A phenylalanine on a loop of corrinoid adenosyltransferase marked the site of this study, beside helices rich in charged side chains. A 94-residue minibinder was mutated against this target, each round starting from the running best. Every structure and binding effect described here was computed, not measured.

Target sequence: MKIYTKKGDKGKTELLGGTKVNKNNIRLECYGTIDELNAFIGNLSDQKIESKHKKTLIKIQNQLFNLGSNISCDNEKTRKILPLISEKDILFLENEIDKIESMLPTLKNFILPSGDKTASKCHIARTVCRRAERNLVNLLHNDQHNTIYISYLNRLSDYLFVLSRDILKFNNAKETFWQKNI

Starting binder: GDAEEAFVMEVIEAGLKLLSSGVETDQNDYARRNIARVALKLLRKYLDEGKVKKAKKFIKKVEKKIKEYGLGDDEFLKELMKEMKEILKEYEKQ

Structure prediction before any mutation:
């Protein structure tokens, strides 16, 4: 029969009970947004894109799974055992940004997040990544235990920004510049 | 000079131009982080190669450009300049 009453009822009661309920809601929102981000990155990786980028996106999806597992765990002892994102993962993203930026013209004007179907999907993932970062900042506001996940999501959003521009270039699409006086 | 520094300064100036526009967007935040990434990477490269004089001149060049674009009061860029100077100071302590 259904077993939902134990977990669901307890979570519902805690929502009515105060500040502990609020932190659990924030944790669930963080996990759900990271899961959503991972799904949009999967959607992007399933498009016709260069194989080197697809490989990078799959690596990122594995890292986001690890991040989501860590965030969903409210036991500090279990959290320490789970796979960790490290400084080298942030450096990897920075190196990928450098490689792509070296092949792109330097932007001197603001762009709109459009111009190609695949690039637009990349921008959707970017904006969800920004929301995931904000949620994680909220969860870890007075908790300095591990800010590396915030830095990772921040750098991931930068990678997705520059990747969207590389996708435009690869597809022979033009940047859509913001027009102040339209 | 150094072709790598010329490229880094091009990236920095393009970002400063976006920041000086008066519009605040996610792209401004990217520009700030991109400036910091390229500036800190080159600074650390100069110091790893023992090029202390070049590192000092580069820090001053970045700071001068920030002021030239009217961004001397930008909190992120002030923190960047502080970090660059701290990295140099830490190197000179060795």
């Amino acid at each position: 029969m259904k077993i939902y009453t134990k977990k669901g009822d307890k979570g519902k009661t805690e929502l009515l009970g105060g500040t502990k309920v609020n932190k659990n809601n924030i944790r669930l929102e963080c996990y759900g947004t990271i899961d959503e981000l991972n799904a949009f990155i999967g959607n992007l990786s399933d498009q016709k894109i260069e194989s080197k980028h697809k490989k990078t996106l799959i690596k990122i999806q594995n890292q986001l799974f690890n991040l989501g597992s860590n965030i969903s765990c409210d036991n500090e002892k279990t959290r320490k055992i789970l796979p960790l994102i490290s400084e080298k993962d942030i450096l990897f993203l920075e190196n990928e940004i450098d490689k792509i930026e070296s092949m792109l013209p330097t932007l001197k004007n603001f762009i709109l997040p459009s111009g190609d179907k695949t690039a637009s999907k990349c921008h959707i993932a970017r904006t969800v990544c920004r929301r995931a970062e904000r949620n994680l900042v909220n969860l870890l506001h007075n908790d300095q235990h591990n800010t590396i996940y915030i830095s990772y999501l921040n750098r991931l959003s930068d990678y997705l920004f520059v990747l969207s521009r590389d996708i435009l270039k690869f597809n022979n699409a033009k940047e859509t510049f913001w027009q102040k006086n339209i | 000079g150094d072709a790598e520094e010329a490229f880094v300064m091009e990236v920095i100036e393009a970002g400063l131009k976006l920041l000086s526009s008066g519009v605040e967007t996610d792209q401004n935040d990217y520009a700030r982080r991109n400036i910091a990434r390229v500036a800190l990477k080159l600074l650390r490269k100069y110091l790893d190669e023992g090029k202390v004089k070049k590192a000092k001149k580069f820090i001053k060049k970045v700071e001068k450009k920030i002021k030239e674009y009217g961004l001397g009061d930008d909190e992120f860029l002030k923190e960047l300049m502080k970090e660059m100077k701290e990295i140099l100071k830490e190197y000179e302590k060795q």

At the start, the binder's first two helices and their connecting loop gathered around target Phe110, while its second helix ran along the target's charged surface.

## Round 1: K41E

Binder Lys41, in the second helix, formed a salt bridge with target Asp98. Predicted binding with K41E worsened. The glutamate sat near the same aspartate, probably turning attraction into repulsion, and Lys41 stayed.

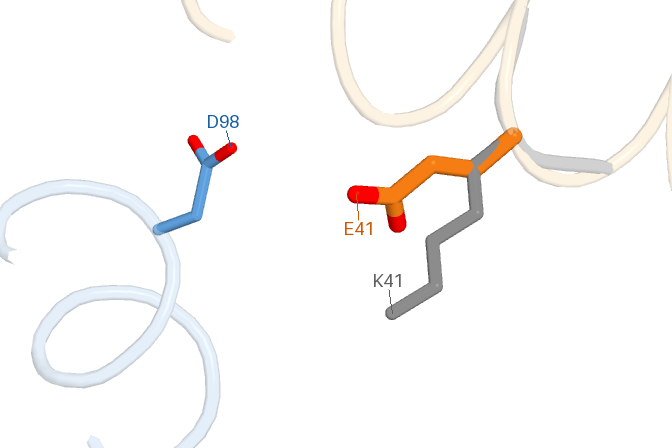
K41E beside target Asp98, with the old binder laid onto the new pose (old side chain gray, new orange, target residues blue). These views use one predicted model apiece and draw its polar contacts as dashes; the discussion ignores those that don't recur across predictions.

## Round 2: Q27I/Y30R/R37V

Binder Gln27 lay against target Phe110 and Phe161 and hydrogen-bonded to the Ile111 backbone. Binder Tyr30 met target Glu101, Asp158 and Phe161, while binder Arg37 met Ile97 and Asp98. The computed affinity conferred by Q27I/Y30R/R37V trailed far behind that of the running best. The variant could not be placed reliably and was discarded, with no single mutation identifiable as the cause.

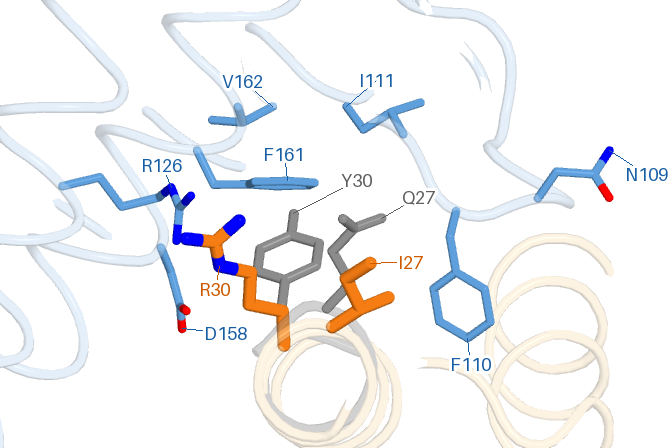
Q27I and Y30R laid onto the earlier pose, near target Phe110, Ile111, Asp158 and Phe161.

## Round 3: A14V

Binder Ala14, in the first helix, only grazed target Thr106, Leu107 and Lys108. Bearing A14V, the binder was predicted to bind much less strongly. Valine rested against Thr106, which did not explain the loss, although its branched side chain may have suited the helix poorly. Alanine remained.

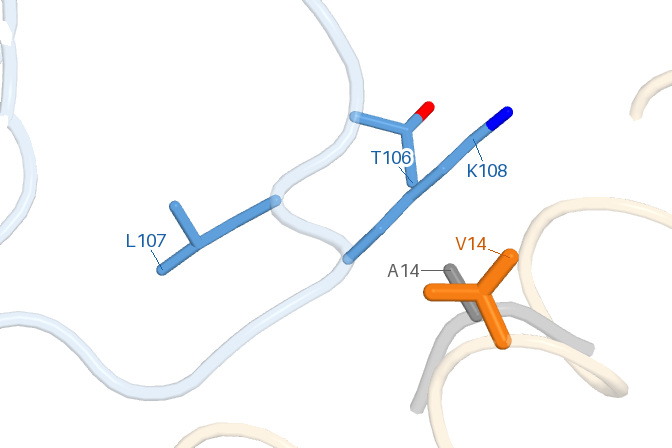
A14V beside target Thr106, Leu107 and Lys108.

## Round 4: S21P/V23A/R33K

Binder Ser21 and Val23 touched target Phe110, with Val23 also reaching Trp178. Binder Arg33 hydrogen-bonded to target Asn154 and paired with Asp158. In the model, S21P/V23A/R33K appeared to compromise binding severely. No dependable arrangement emerged, and the set was dropped. Proline may have distorted the first helix, or the shorter side chains may have lost their partners, but these effects were not separated.

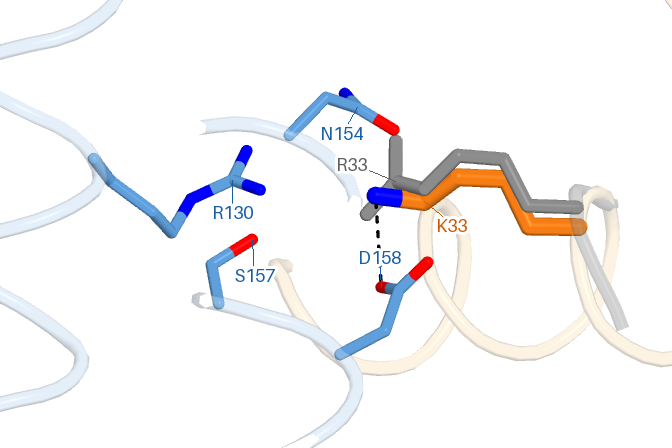
R33K among target Arg130, Asn154, Ser157 and Asp158.

## Round 5: D26Q

Binder Asp26, early in the second helix, formed salt bridges with target Arg126 and Arg130. The mutation D26Q was made, and the predicted outcome was a decline in binding. Glutamine touched both arginines and hydrogen-bonded to target Arg126 and Ser157, while binder Asp29 lost its bridge to Arg130. The neutral contacts apparently did not repay the lost charge pairing, so Asp26 stayed.

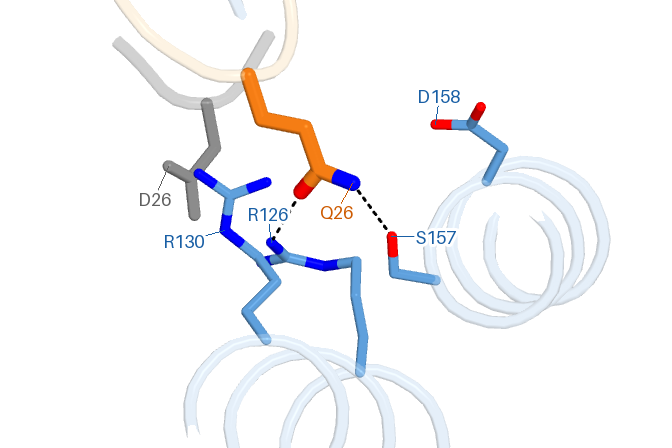
D26Q with target Arg126, Arg130, Ser157 and Asp158.

## Round 6: E10D

Binder Glu10, in the first helix, just brushed target Thr106. Against the running best, E10D was predicted to leave binding about unchanged. Aspartate gained a hydrogen bond to Thr106 and a salt bridge with target Lys108, but polar contacts compete with water and may have added little here. It was not adopted.

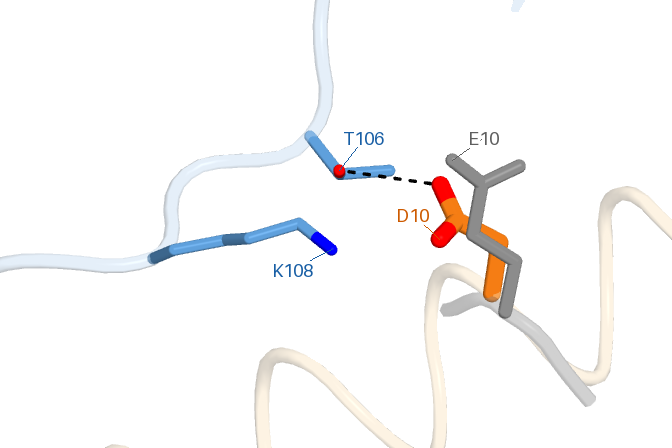
E10D beside target Thr106 and Lys108.

## Round 7: G15Y/A31L/F58L

Binder Gly15, Ala31 and Phe58, in the first, second and third helices respectively, had no lasting contact with the target. Modelled binding with G15Y/A31L/F58L improved, making this the running best.

Tyr15 lay against target Leu107 and hydrogen-bonded to Glu101, Leu31 skimmed target Phe110, and Leu58 found no regular partner. Binder Thr25 also met Phe110, while Asn28 lost it. The new ring was a plausible contributor, but the gain could be assigned only to the set.

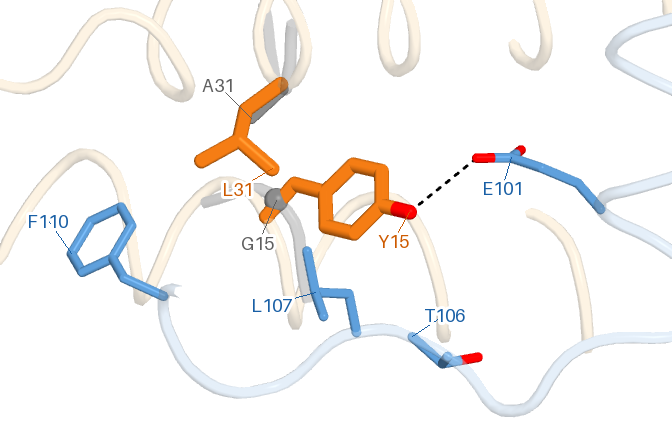
G15Y and A31L with target Glu101, Thr106, Leu107 and Phe110.

## Round 8: R37F

Binder Arg37 now touched target Glu94 and Ile97 and formed salt bridges with Asp98 and Glu101. The affinity predicted for R37F fell far short of the running best, and the variant had no trustworthy placement. An uncharged ring probably could not serve this acidic patch, and arginine was retained.

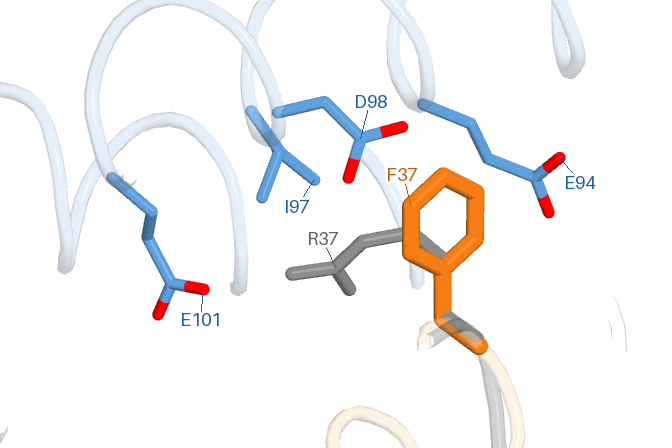
R37F laid onto the earlier pose, near target Glu94, Ile97, Asp98 and Glu101.

## Round 9: Y30S

Binder Tyr30 hydrogen-bonded to target Glu101 and leaned on Asp158, Phe161 and Val162. Carrying Y30S, the binder was expected to bind less strongly. Serine offered a hydrogen bond to Asp158 but presumably lacked the bulk and reach to replace the ring. Tyr30 stayed.

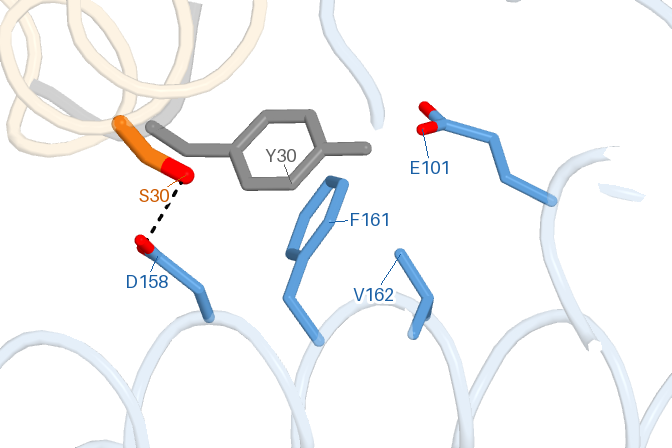
Y30S with target Glu101, Asp158, Phe161 and Val162.

## Round 10: L31I

Binder Leu31 made only glancing contact with target Phe110. In the prediction, L31I appeared to weaken binding. Isoleucine met Phe110 more fully, but binder Tyr15 lost its hydrogen bond to target Glu101, and binder Arg37 lost its contacts with Glu94 and Glu101. Branching near the backbone may have shifted the helices, and leucine was kept.

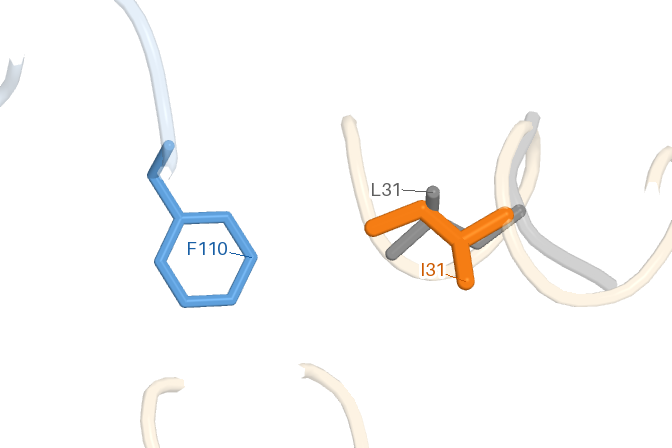
L31I beside target Phe110.

## Round 11: V38K

Binder Val38, in the second helix, had no consistent target partner. The mutation V38K was made, and the computed outcome was an improvement in binding. Lysine formed a salt bridge with target Glu101, while binder Val11 settled against target Thr106. A long, positive side chain likely reached an acid that valine could not, and this became the running best.

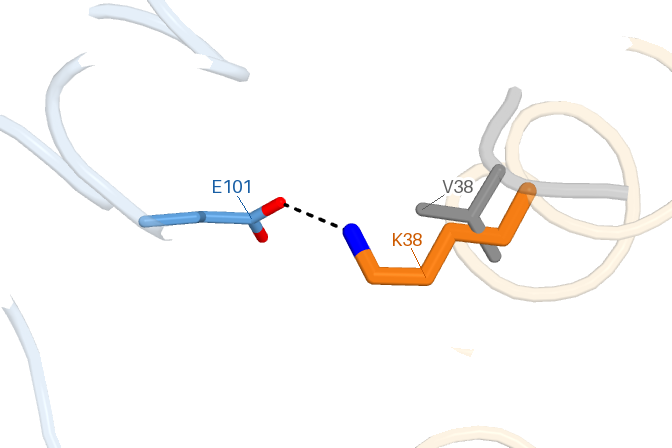
V38K beside target Glu101.

## Round 12: N34R

Binder Asn34, a helical turn away, hydrogen-bonded to target Glu101. Against the running best, N34R was predicted to make a better binder, and it was carried forward.

Arginine lay along target Ile97 and bridged to Asp98 and Glu101. Binder Arg37 also gained a salt bridge with target Glu94 and a hydrogen bond to Asn95. This wider network seemingly outweighed the contacts lost between binder Asp29 and target Arg130, and between binder Tyr30 and target Val162.

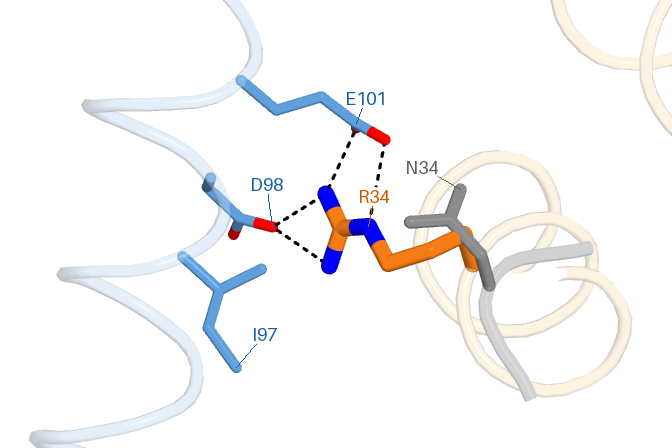
N34R with target Ile97, Asp98 and Glu101.

## Round 13: Y15V/D26Y/Y30R

Binder Tyr15 touched target Glu101 and Leu107, Asp26 paired with target Arg130, and Tyr30 met target Glu101, Asp158 and Phe161. Predicted binding with Y15V/D26Y/Y30R worsened sharply, and the set was rejected.

Val15 fell out of regular contact, Tyr26 met target Arg126 and Phe161, and Arg30 bridged to Glu101. Binder Arg34 left target Ile97 and sat near Arg165. Lost packing and crowded positive charge were possible causes, though the round isolated neither.

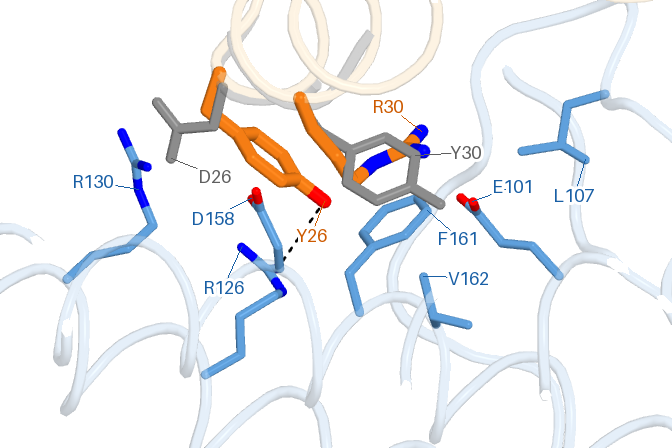
D26Y and Y30R near target Glu101, Arg126, Arg130, Asp158 and Phe161.

## Round 14: R34V

Binder Arg34 engaged target Ile97, Asp98 and Glu101. The modelled affinity with R34V lay far below that of the running best. Valine scarcely reached Glu101, and binder Val11 and Leu18 lost contact with target Thr106 and Lys108, respectively. Together with round 12, this suggested that the position rewarded length and positive charge. Arg34 remained.

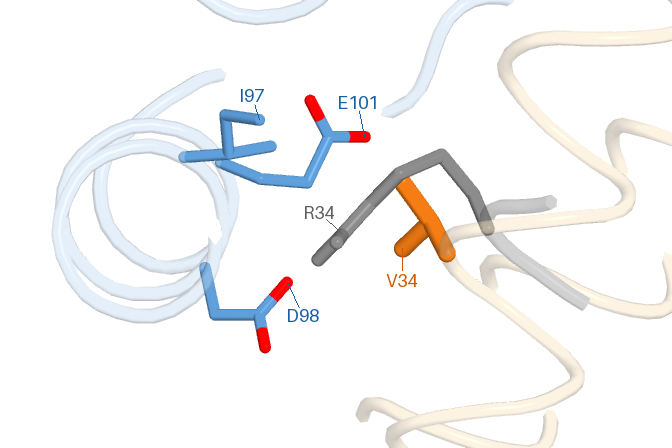
R34V with target Ile97, Asp98 and Glu101.

## Round 15: D26Y

Binder Asp26 still paired with target Arg130. Bearing D26Y alone, the binder was predicted to bind with much the same strength. Tyrosine hydrogen-bonded to target Arg126 and spread across it, Arg130 and Phe161, perhaps repaying the lost charge where glutamine had not. It was not adopted, but the result pointed toward Y15V, Y30R or the combination as the trouble in round 13.

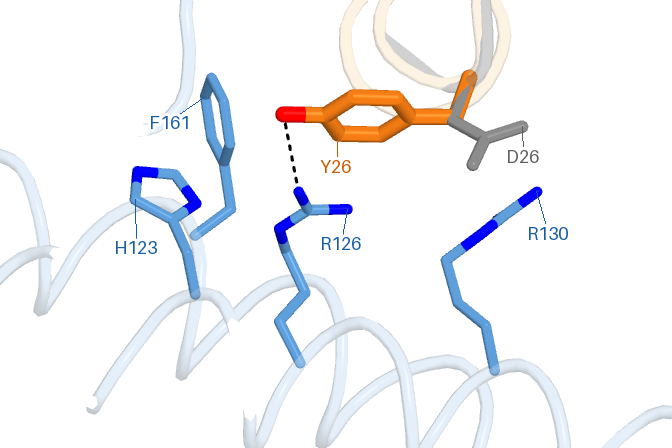
D26Y among target His123, Arg126, Arg130 and Phe161.

## Round 16: S21D

Binder Ser21, late in the first helix, now touched target Phe110 only lightly. By computation, S21D appeared neutral for binding. Aspartate bridged to target Lys180, while binder Asn28 replaced Thr25 against Phe110. The added bridge may have been too exposed to help, and serine stayed.

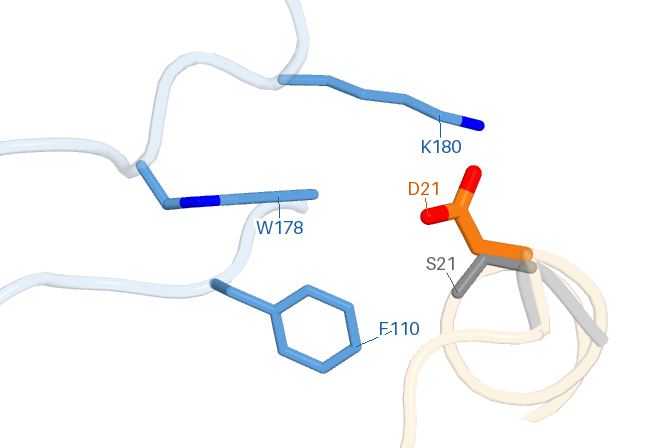
S21D near target Phe110, Trp178 and Lys180.

## Round 17: Y15F

Binder Tyr15 rested on target Leu107 and hydrogen-bonded to Glu101. The mutation Y15F removed its hydroxyl, and the predicted outcome for binding was essentially no change. Phenylalanine kept the Leu107 contact, and binder Asp29 regained its bridge to target Arg130. The hydrogen bond therefore seemed dispensable, though the running best kept tyrosine.

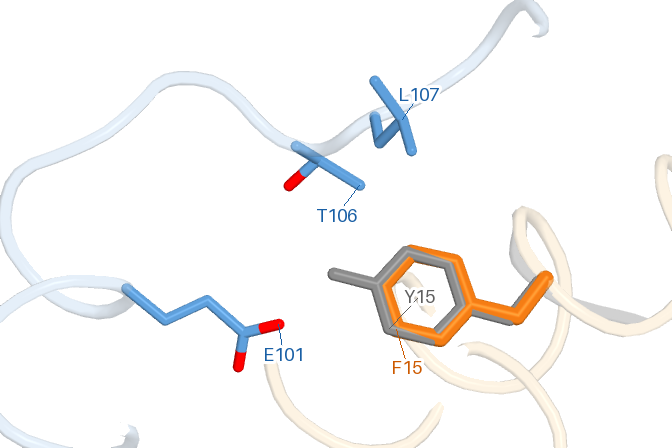
Y15F with target Glu101, Thr106 and Leu107.

## What the predictions favored

The overall best design came from round 12 and carried G15Y/A31L/N34R/V38K/F58L. It was predicted to bind far better than the start, with a confidently modelled interface.

Final binder: GDAEEAFVMEVIEAYLKLLSSGVETDQNDYLRRRIARKALKLLRKYLDEGKVKKAKKLIKKVEKKIKEYGLGDDEFLKELMKEMKEILKEYEKQ

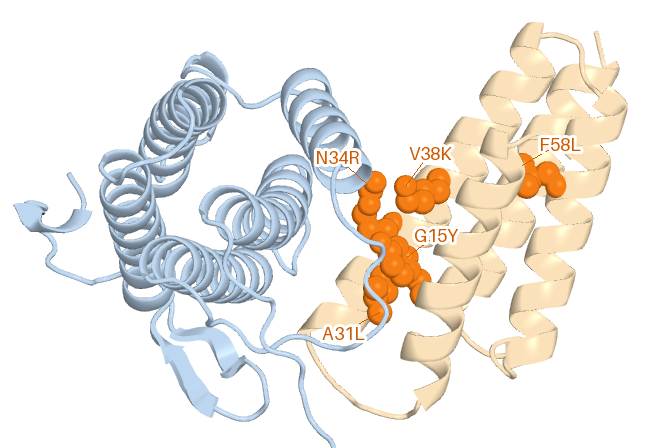
The final complex, with the target pale blue, the binder pale orange and side chains that differ from the start as orange spheres.

Above all, the predictions favored long, positive side chains at binder positions 34, 37, 38 and 41, facing the target's acidic patch of Glu94, Asp98 and Glu101. They also favored tyrosine at 30, against target Asp158 and Phe161, and leucine over isoleucine at 31. Either tyrosine or phenylalanine served at 15, beside target Leu107, and either aspartate or tyrosine at 26, beside target Arg130. Binder Leu18, Val23, Thr25 and Gln27 surrounded target Phe110, and binder Arg33 held target Asn154 and Asp158, although none of these was tested alone.

The binder changes to avoid, by prediction, were an acid at 41, hydrophobic replacements at 34 or 37, serine at 30, glutamine at 26 and valine at 14. New salt bridges from positions 10 and 21 brought no predicted gain, whereas added charge was rewarded where it faced the target's acidic helix.